# Minibinder mutants against a Flavobacteriaceae DUF4952 domain-containing protein

Target sequence: MNSILKYILLSFTVLIFGFSNEFVNSKTELKCNLLEAYAKTHKELEFVKCEEVKNSQIIYRATYRVRGNKSKIVEDFLKENYGMGNLKWACCGWDNAGVYGQFEHPEFEKIDSYCSAVISMFASGEKIDKSKNTINLEHDRDKIEYFTVTVELIIT

Starting binder: NDDDDEDATLSYDQMAARLKRYMVKYLKEARRMDEKGFPIEANYYYQKFQRLSDLYEKIKELISQ

Backbone model:
């Protein structure tokens, strides 16, 4: 009698625990705020959004922003910690000129053996002047409101 | 320097024409990097092309207003 009651309670406990784990089985999913979860971030980097990208190479895209007057600090941080290149002006804005930051993490191997995070930084300098129907290209980084930092989890 | 900053103020038509020239340039460079087996460099030029294409469409909307 006491033994039967113990088995009933143990069965309910195991079932609840088992079902809870299965329904909340997010332990196999990667966190999408890639810098916060798997690397170092910076206080001037504001997380904007994360997107699950449904193509064969990019899995997640985490988007951050930084104010233009803080863009040099963040550029230096990304260069020193992740090997990103200097920002250069080309055509219509600033970008890292094809020299990406990069990092790896053991959790990425759950997706693919050749999975890494790739970091880029850019801003467009265009400012629309509707009163003159012109575009002003703002070259001064301090006057560009926000730079974008994108971290993409990529299968290579 | 073909990225020059002397043209700091452009009409909508001038901007659209500039964007179109650079979009063609970067798409050609992306394809050339792919043909050479440089996928990271190719991706830079594809992403650059994509950002310019988005701006180009925005400028076309302004022209149509």
């Amino acid at each position: 009698m006491n033994s039967i009651l113990k088995y009933i309670l143990l069965s309910f406990t195991v079932l609840i625990f088992g079902f809870s784990n299965e329904f909340v089985n997010s332990k196999t999913e990667l966190k999408c705020n890639l810098l916060e979860a798997y690397a170092k971030t910076h206080k001037e980097l504001e997380f904007v959004k994360c997107e699950e990208v449904k193509n064969s190479q990019i899995i997640y895209r985490a988007t951050y922003r930084v104010r233009g007057n803080k863009s040099k600090i963040v550029e230096d941080f990304l260069k020193e910690n992740y090997g990103m290149g200097n920002l250069k002006w080309a055509c219509c804005g600033w970008d890292n000129a094809g020299v990406y930051g990069q990092f790896e993490h053991p959790e990425f191997e759950k997706i693919d053996s050749y999975c890494s995070a790739v970091i880029s930084m850019f801003a467009s300098g265009e400012k629309i002047d509707k009163s003159k129907n012109t575009i002003n290209l703002e070259h001064d980084r301090d006057k560009i409101e926000y730079f974008t930092v994108t971290v993409e989890l990529i299968i290579t | 320097n073909d990225d020059d900053d002397e043209d700091a103020t452009l009409s909508y038509d001038q901007m659209a024409a500039r964007l179109k020239r650079y979009m063609v340039k970067y798409l050609k460079e992306a394809r050339r990097m792919d043909e050479k087996g440089f996928p990271i460099e190719a991706n830079y030029y594809y992403q650059k092309f994509q950002r310019l294409s988005d701006l180009y469409e925005k400028i076309k909307e302004l022209i149509s207003q």

All structures and binding outcomes here were computed, and none was measured in an experiment.

## The binder's strand

The first mutant changed binder Ala8 to Phe and Leu10 to Trp, whose backbones had hydrogen-bonded to target Leu137 and Ile135, respectively. The predicted effect on binding was neutral, so the starting binder remained the working design. Trp10 kept its bond, probably because backbone pairing depends little on the side chain, while Phe8 only grazed target Ile135 and Asn136.

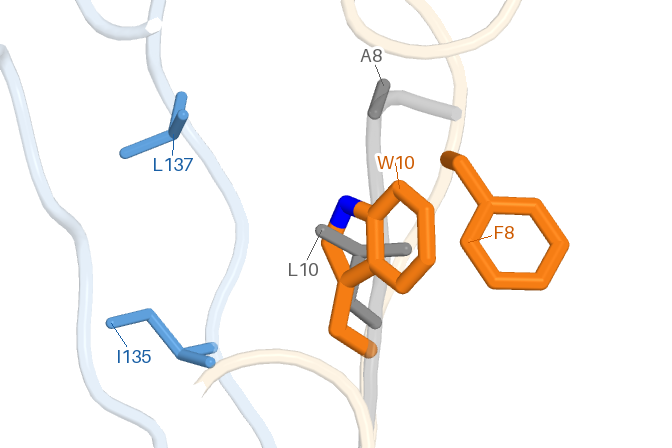
Ala8 to Phe and Leu10 to Trp near target Ile135 and Leu137, with old side chains gray, new ones orange and target residues blue. Throughout, dashed lines are the polar contacts of just the one model drawn; the description keeps to bonds found in a majority of the models.

## The helices around target Asp95 and Tyr100

Binder Tyr22 to Val was paired with Tyr44 to Arg. Tyr22 had rested on target Cys91, while Tyr44 had hydrogen-bonded to target Asp95 and Tyr100 and packed on both, plus Ala97 and Gly98. The pair seemed to hurt predicted binding. Val22 still reached the cysteine, but Arg44 kept only the packing on Tyr100, suggesting that a flexible chain replaced the ring and hydroxyl poorly.

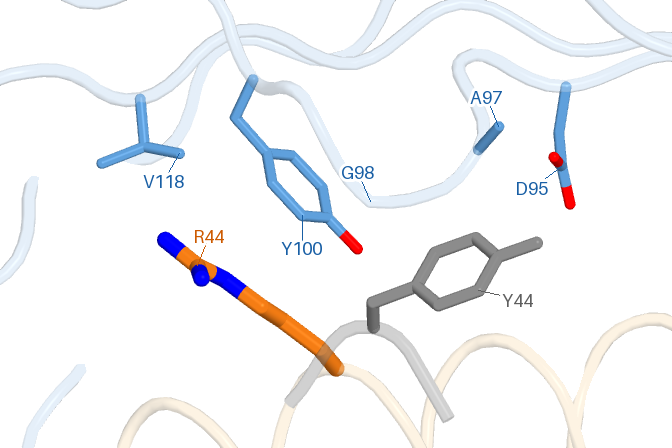
Tyr44 to Arg beside target Asp95, Ala97, Gly98 and Tyr100.

Binder Tyr22 to Ile came with Lys48 to Glu. Besides the tyrosine's contact with target Cys91, this involved the lysine's salt bridge to target Asp95 and hydrogen bond to the target Ala90 backbone. With both introduced, the modelled complex was weaker. Ile22 still touched Cys91, but Glu48 put a negative charge near Asp95, and binder Arg51 lost its own bridge to that aspartate. Repulsion replacing attraction was the likely cause.

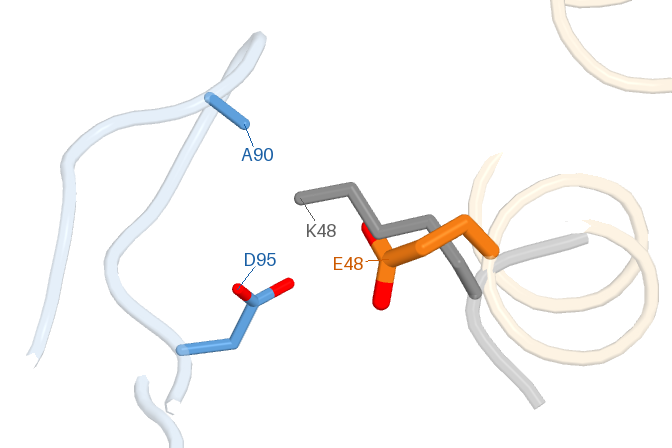
Lys48 to Glu beside target Ala90 and Asp95.

The next mutant changed binder Ile40 to Glu and Lys58 to His, which had packed on target Tyr100 and Ile128, respectively. The binder's predicted hold loosened. Glu40 found no stable partner and His58 only brushed Ile128, so lost nonpolar packing at either site could have been responsible.

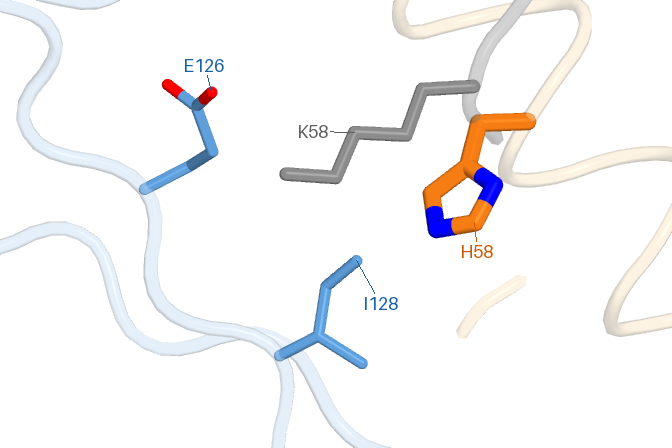
Lys58 to His near target Glu126 and Ile128.

## The N-terminal loop and the end of the second helix

Binder Asp5 to Pro and Asp7 to Asn altered the loop, where Asp5 had no lasting contact and Asp7 had skimmed target Leu137. Predicted affinity roughly equalled that of the working design. Pro5 stayed free, while Asn7 and binder Glu6 hydrogen-bonded to target His139. Binder Tyr44 and Gln47 lost hydrogen bonds to target Tyr100 and Glu152, perhaps offsetting the gain.

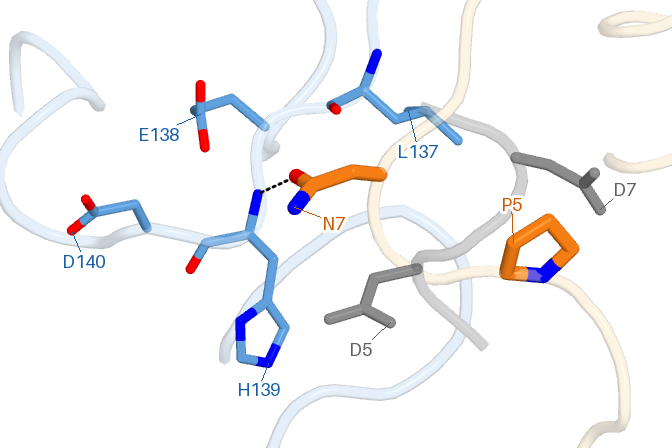
Asp5 to Pro and Asp7 to Asn near target Leu137 and His139, with the old binder overlaid on the new pose.

Binder Lys58 to Gly and Ile59 to Leu replaced helix residues lying against target Ile128 and Ile135, respectively. The computed effect on binding was detrimental. Leu59 kept its contact, but Gly58 had none. Glycine removes side-chain packing and tends to destabilize helices, either of which may have mattered.

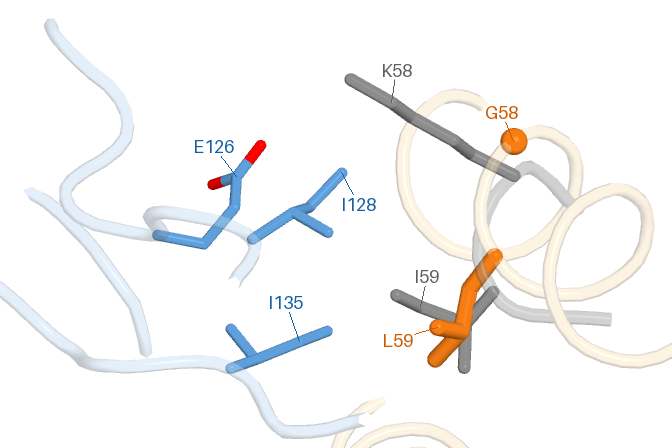
Lys58 to Gly and Ile59 to Leu near target Ile128 and Ile135.

Binder Asp3 to Asn, at a position without a stable contact, was combined with Asp7 to Asn, beside target Leu137. The pair looked about neutral for predicted binding. Asn3 stayed free and Asn7 again bonded to the target His139 backbone, a link that apparently added little.

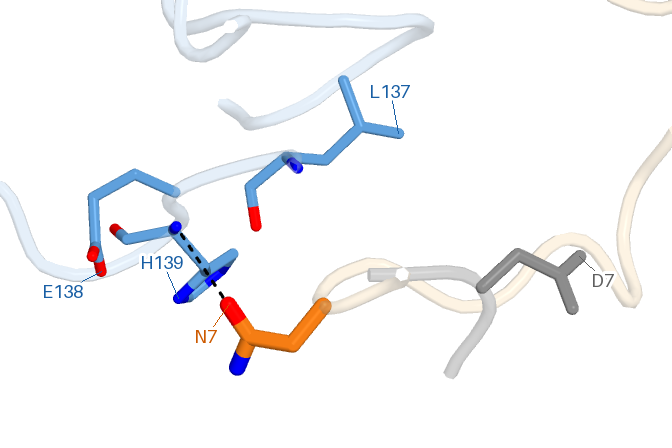
Asp7 to Asn near target Leu137 and His139, with the old binder overlaid on the new pose.

Binder Asp3 to Asn and Asp5 to Pro changed two residues that had no settled target partner. The modelled complex was about as tight as before. Neither new residue engaged the target, although binder Glu6 reached target Trp89 and His139. These loop aspartates appeared dispensable.

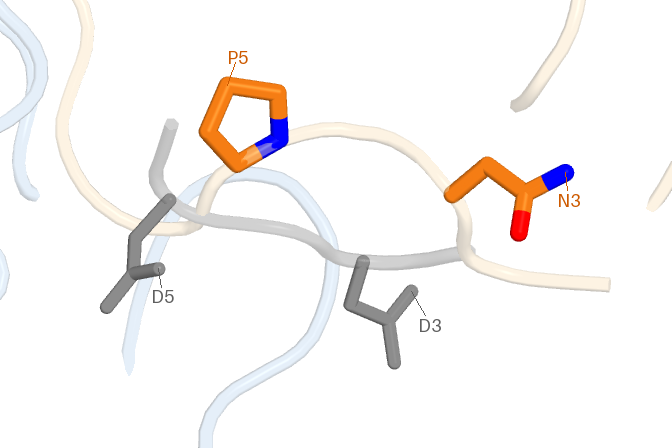
Asp3 to Asn and Asp5 to Pro, with the old binder overlaid on the new pose and no target residue close enough to draw.

## The second helix and nearby positions

Binder Ile40 to Val came with Asn43 to Asp. Ile40 had packed on target Tyr100, which Asn43 had barely reached. The predicted hold tightened, and this mutant became the working design. Val40 kept the packing and Asp43 still only grazed the ring, so the contacts did not explain the gain or assign it to either mutation.

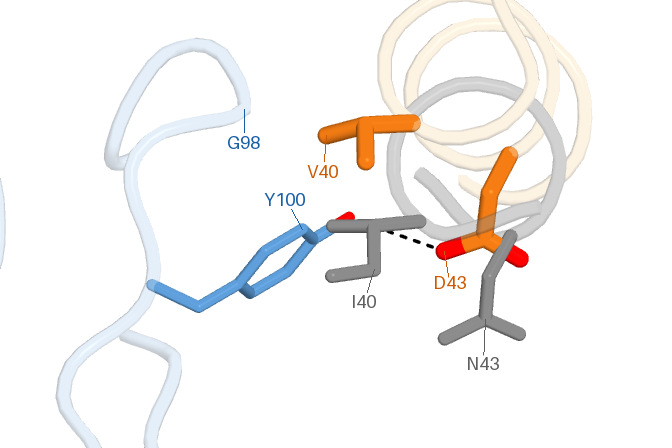
Ile40 to Val and Asn43 to Asp near target Gly98 and Tyr100.

Binder Tyr45 to Trp and Gln47 to Glu were tried next; neither old residue had a persistent target contact in this working design. Predicted affinity trailed that of the working design. Trp45 stayed off the target, while Glu47 sat near target Glu152, making charge repulsion a plausible cause.

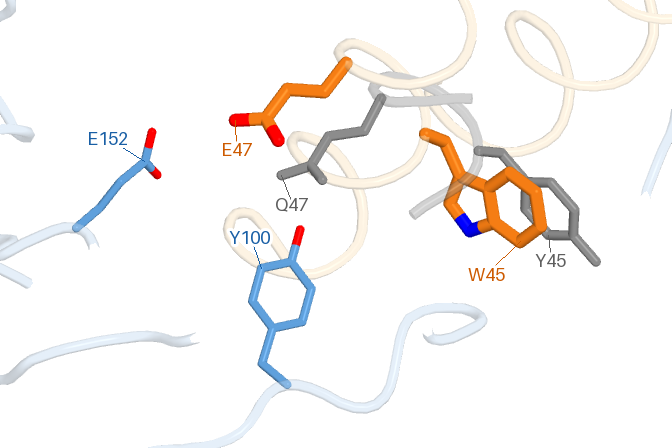
Tyr45 to Trp and Gln47 to Glu near target Tyr100 and Glu152.

In the loop, binder Asp3 to Phe was paired with Glu6 to Lys. Asp3 had been free, whereas Glu6 now lay against target Trp89 and His139. The predicted effect on binding was unfavorable. Phe3 found no partner and Lys6 only brushed His139, so the lost packing may have contributed.

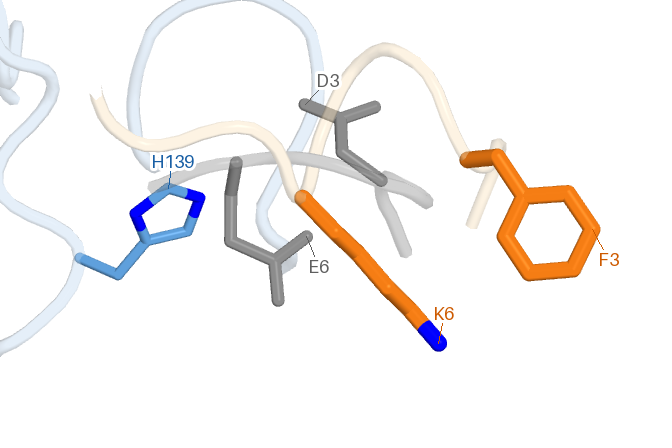
Asp3 to Phe and Glu6 to Lys with target His139, the old binder overlaid on the new pose.

Binder Met33 to Tyr, in the first helix, was combined with Tyr45 to Trp, in the second. Neither old residue had touched the target consistently. The pair seemed to help predicted binding and was carried into the working design. The new rings also stayed off the target, but binder Glu41 gained a hydrogen bond to target Tyr100, while binder Arg51 lost its bridge to target Asp95. An indirect effect on helix packing was possible, though the contacts gave no clear explanation.

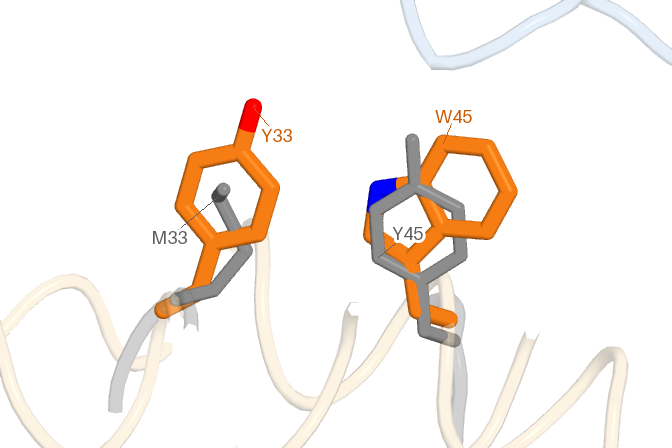
Met33 to Tyr and Tyr45 to Trp, with the old binder overlaid on the new pose and no target residue close enough to draw.

Binder Arg31 to Lys accompanied Gln47 to Glu. Arg31 had no stable contact, and Gln47 now lightly touched target Arg61 and Glu152. The modelled complex was much weaker. Lys31 stayed free, Glu47 again approached Glu152, and the bond from binder Glu41 to target Tyr100 disappeared. Both mutants carrying Glu47 fared worse, pointing to repulsion, though it was never tested alone.

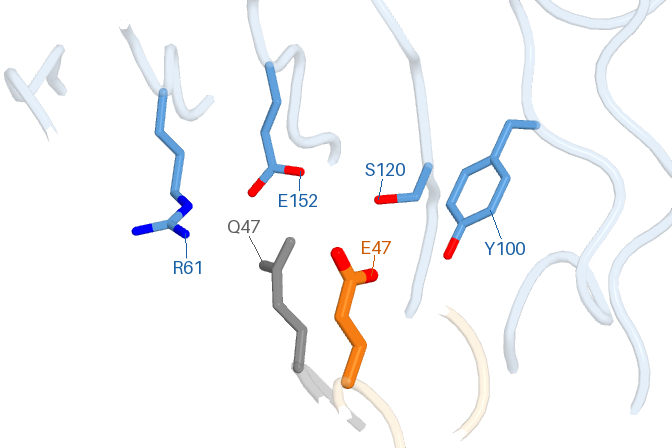
Gln47 to Glu among target Arg61, Tyr100, Ser120 and Glu152.

## Along target Glu126 to Leu137

Binder Ala8 to Pro and Leu55 to Phe changed residues that had bonded to the target Leu137 backbone and packed on target Glu126, respectively. The predicted hold was essentially unchanged. Pro8 kept the bond, and Phe55 extended its packing to target Ile128 and Ile135. Binder Met15 lost contact with target Cys92 and Leu137, possibly cancelling that gain.

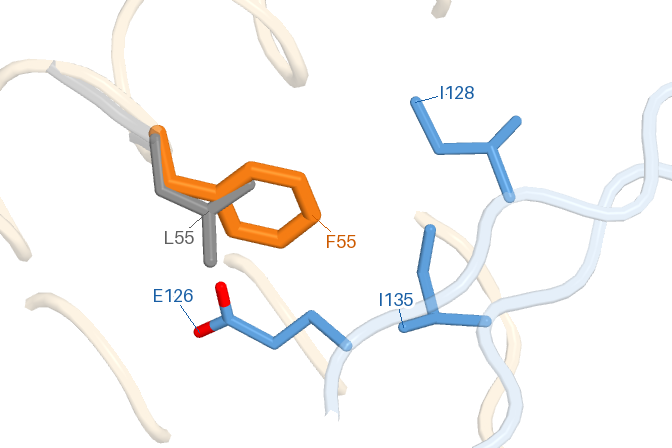
Leu55 to Phe beside target Glu126, Ile128 and Ile135.

Binder Tyr12 to Leu came with Leu62 to Ala. Tyr12 had covered target Asn133, Thr134 and Ile135, and Leu62 had rested on target Ile128. Predicted affinity about matched that of the working design. Leu12 kept the tyrosine's contacts, reached Ile128 and added a backbone bond to Asn133, perhaps compensating for Ala62, which scarcely touched the target.

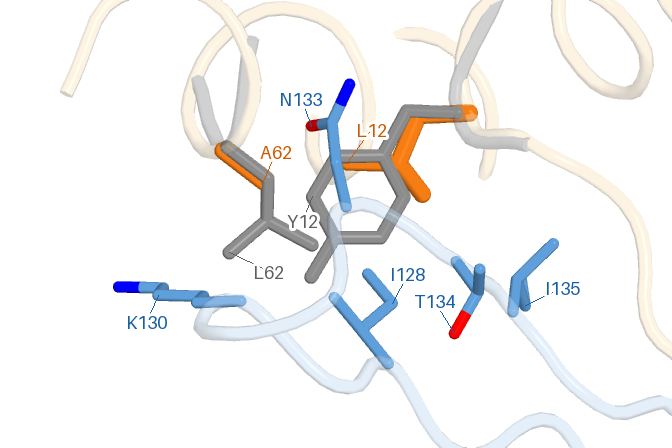
Tyr12 to Leu and Leu62 to Ala near target Ile128, Asn133, Thr134 and Ile135, with the old binder overlaid on the new pose.

Binder Thr9 to Phe was paired with Leu55 to Arg. Thr9 had packed on target Thr134 and hydrogen-bonded to target Asn136, while Leu55 had leaned on target Glu126. The computed effect on binding was neutral. Phe9 packed on Asn136 without the bond, and Arg55 added a salt bridge to Glu126, so losses and gains may have balanced.

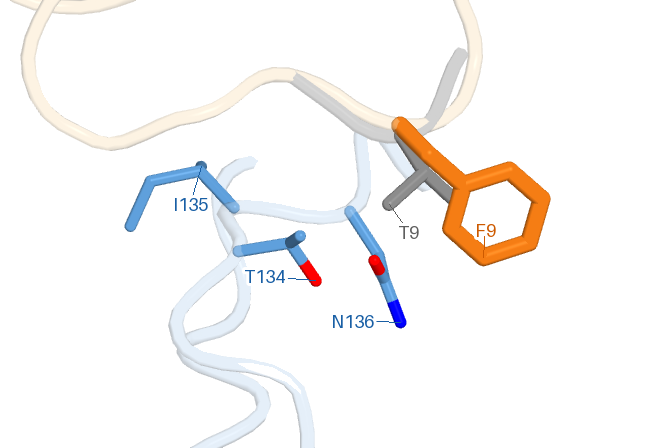
Thr9 to Phe beside target Thr134, Ile135 and Asn136.

## The second helix opposite target Glu152 and Ile135

Binder Gln47 to Trp and Ile59 to Leu replaced a residue grazing target Arg61 and Glu152 and one packed on target Ile135. The pair appeared to hurt predicted binding. Trp47 lay against target Asp95 and Phe122 and Leu59 kept its contact, but binder Arg18 lost a hydrogen bond to target Cys91 and binder Pro39 left target Gln57. The bulky ring may have shifted the binder, although Leu59, present in two unfavorable mutants, could also have been at fault.

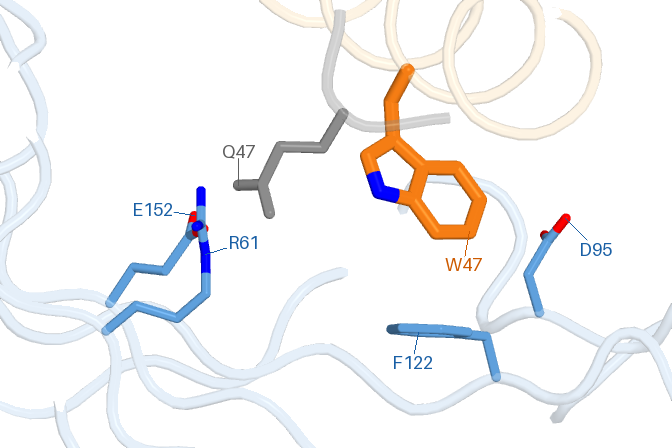
Gln47 to Trp among target Arg61, Asp95, Phe122 and Glu152.

## What the predictions favored

The best design carried Met33 to Tyr, Ile40 to Val, Asn43 to Asp and Tyr45 to Trp. Its predicted binding was far better than the starting binder's, with a confidently modelled interface.

Final binder: NDDDDEDATLSYDQMAARLKRYMVKYLKEARRYDEKGFPVEADYWYQKFQRLSDLYEKIKELISQ

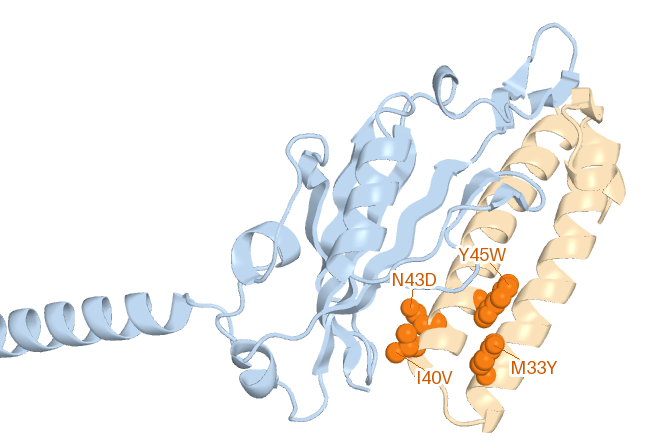
The final complex, with the target pale blue, the binder pale orange and side chains that differ from the start as orange spheres.

The predictions favored a strand at binder positions 8 to 10, paired with target Ile135 and Leu137 and tolerant of varied side chains. Binder Tyr12, Met15, Leu55, Lys58, Ile59 and Leu62 packed along target Glu126 to Leu137, with room for substitution at 12, 55 and 62. Binder Arg18, Tyr22 and Leu52 covered target Cys91.

Around target Asp95 and Tyr100, the models favored a small hydrophobic residue at binder position 40, tyrosine at 44 and a positive charge at 48. Near target Glu152, they favored neutral, modestly sized Gln47, although binder Asp43 was accommodated close to the same carboxylate. The combination of binder Tyr33 and Trp45 was favored without direct target contact.

Since mutations came in pairs, the cautions remained inferences. The predictions argued against glutamate at binder positions 40, 47 and 48, arginine at 44, tryptophan at 47 and glycine or histidine at 58. Lysine at 6 and replacements for Tyr22 or Ile59 also appeared only in mutants predicted to bind less well.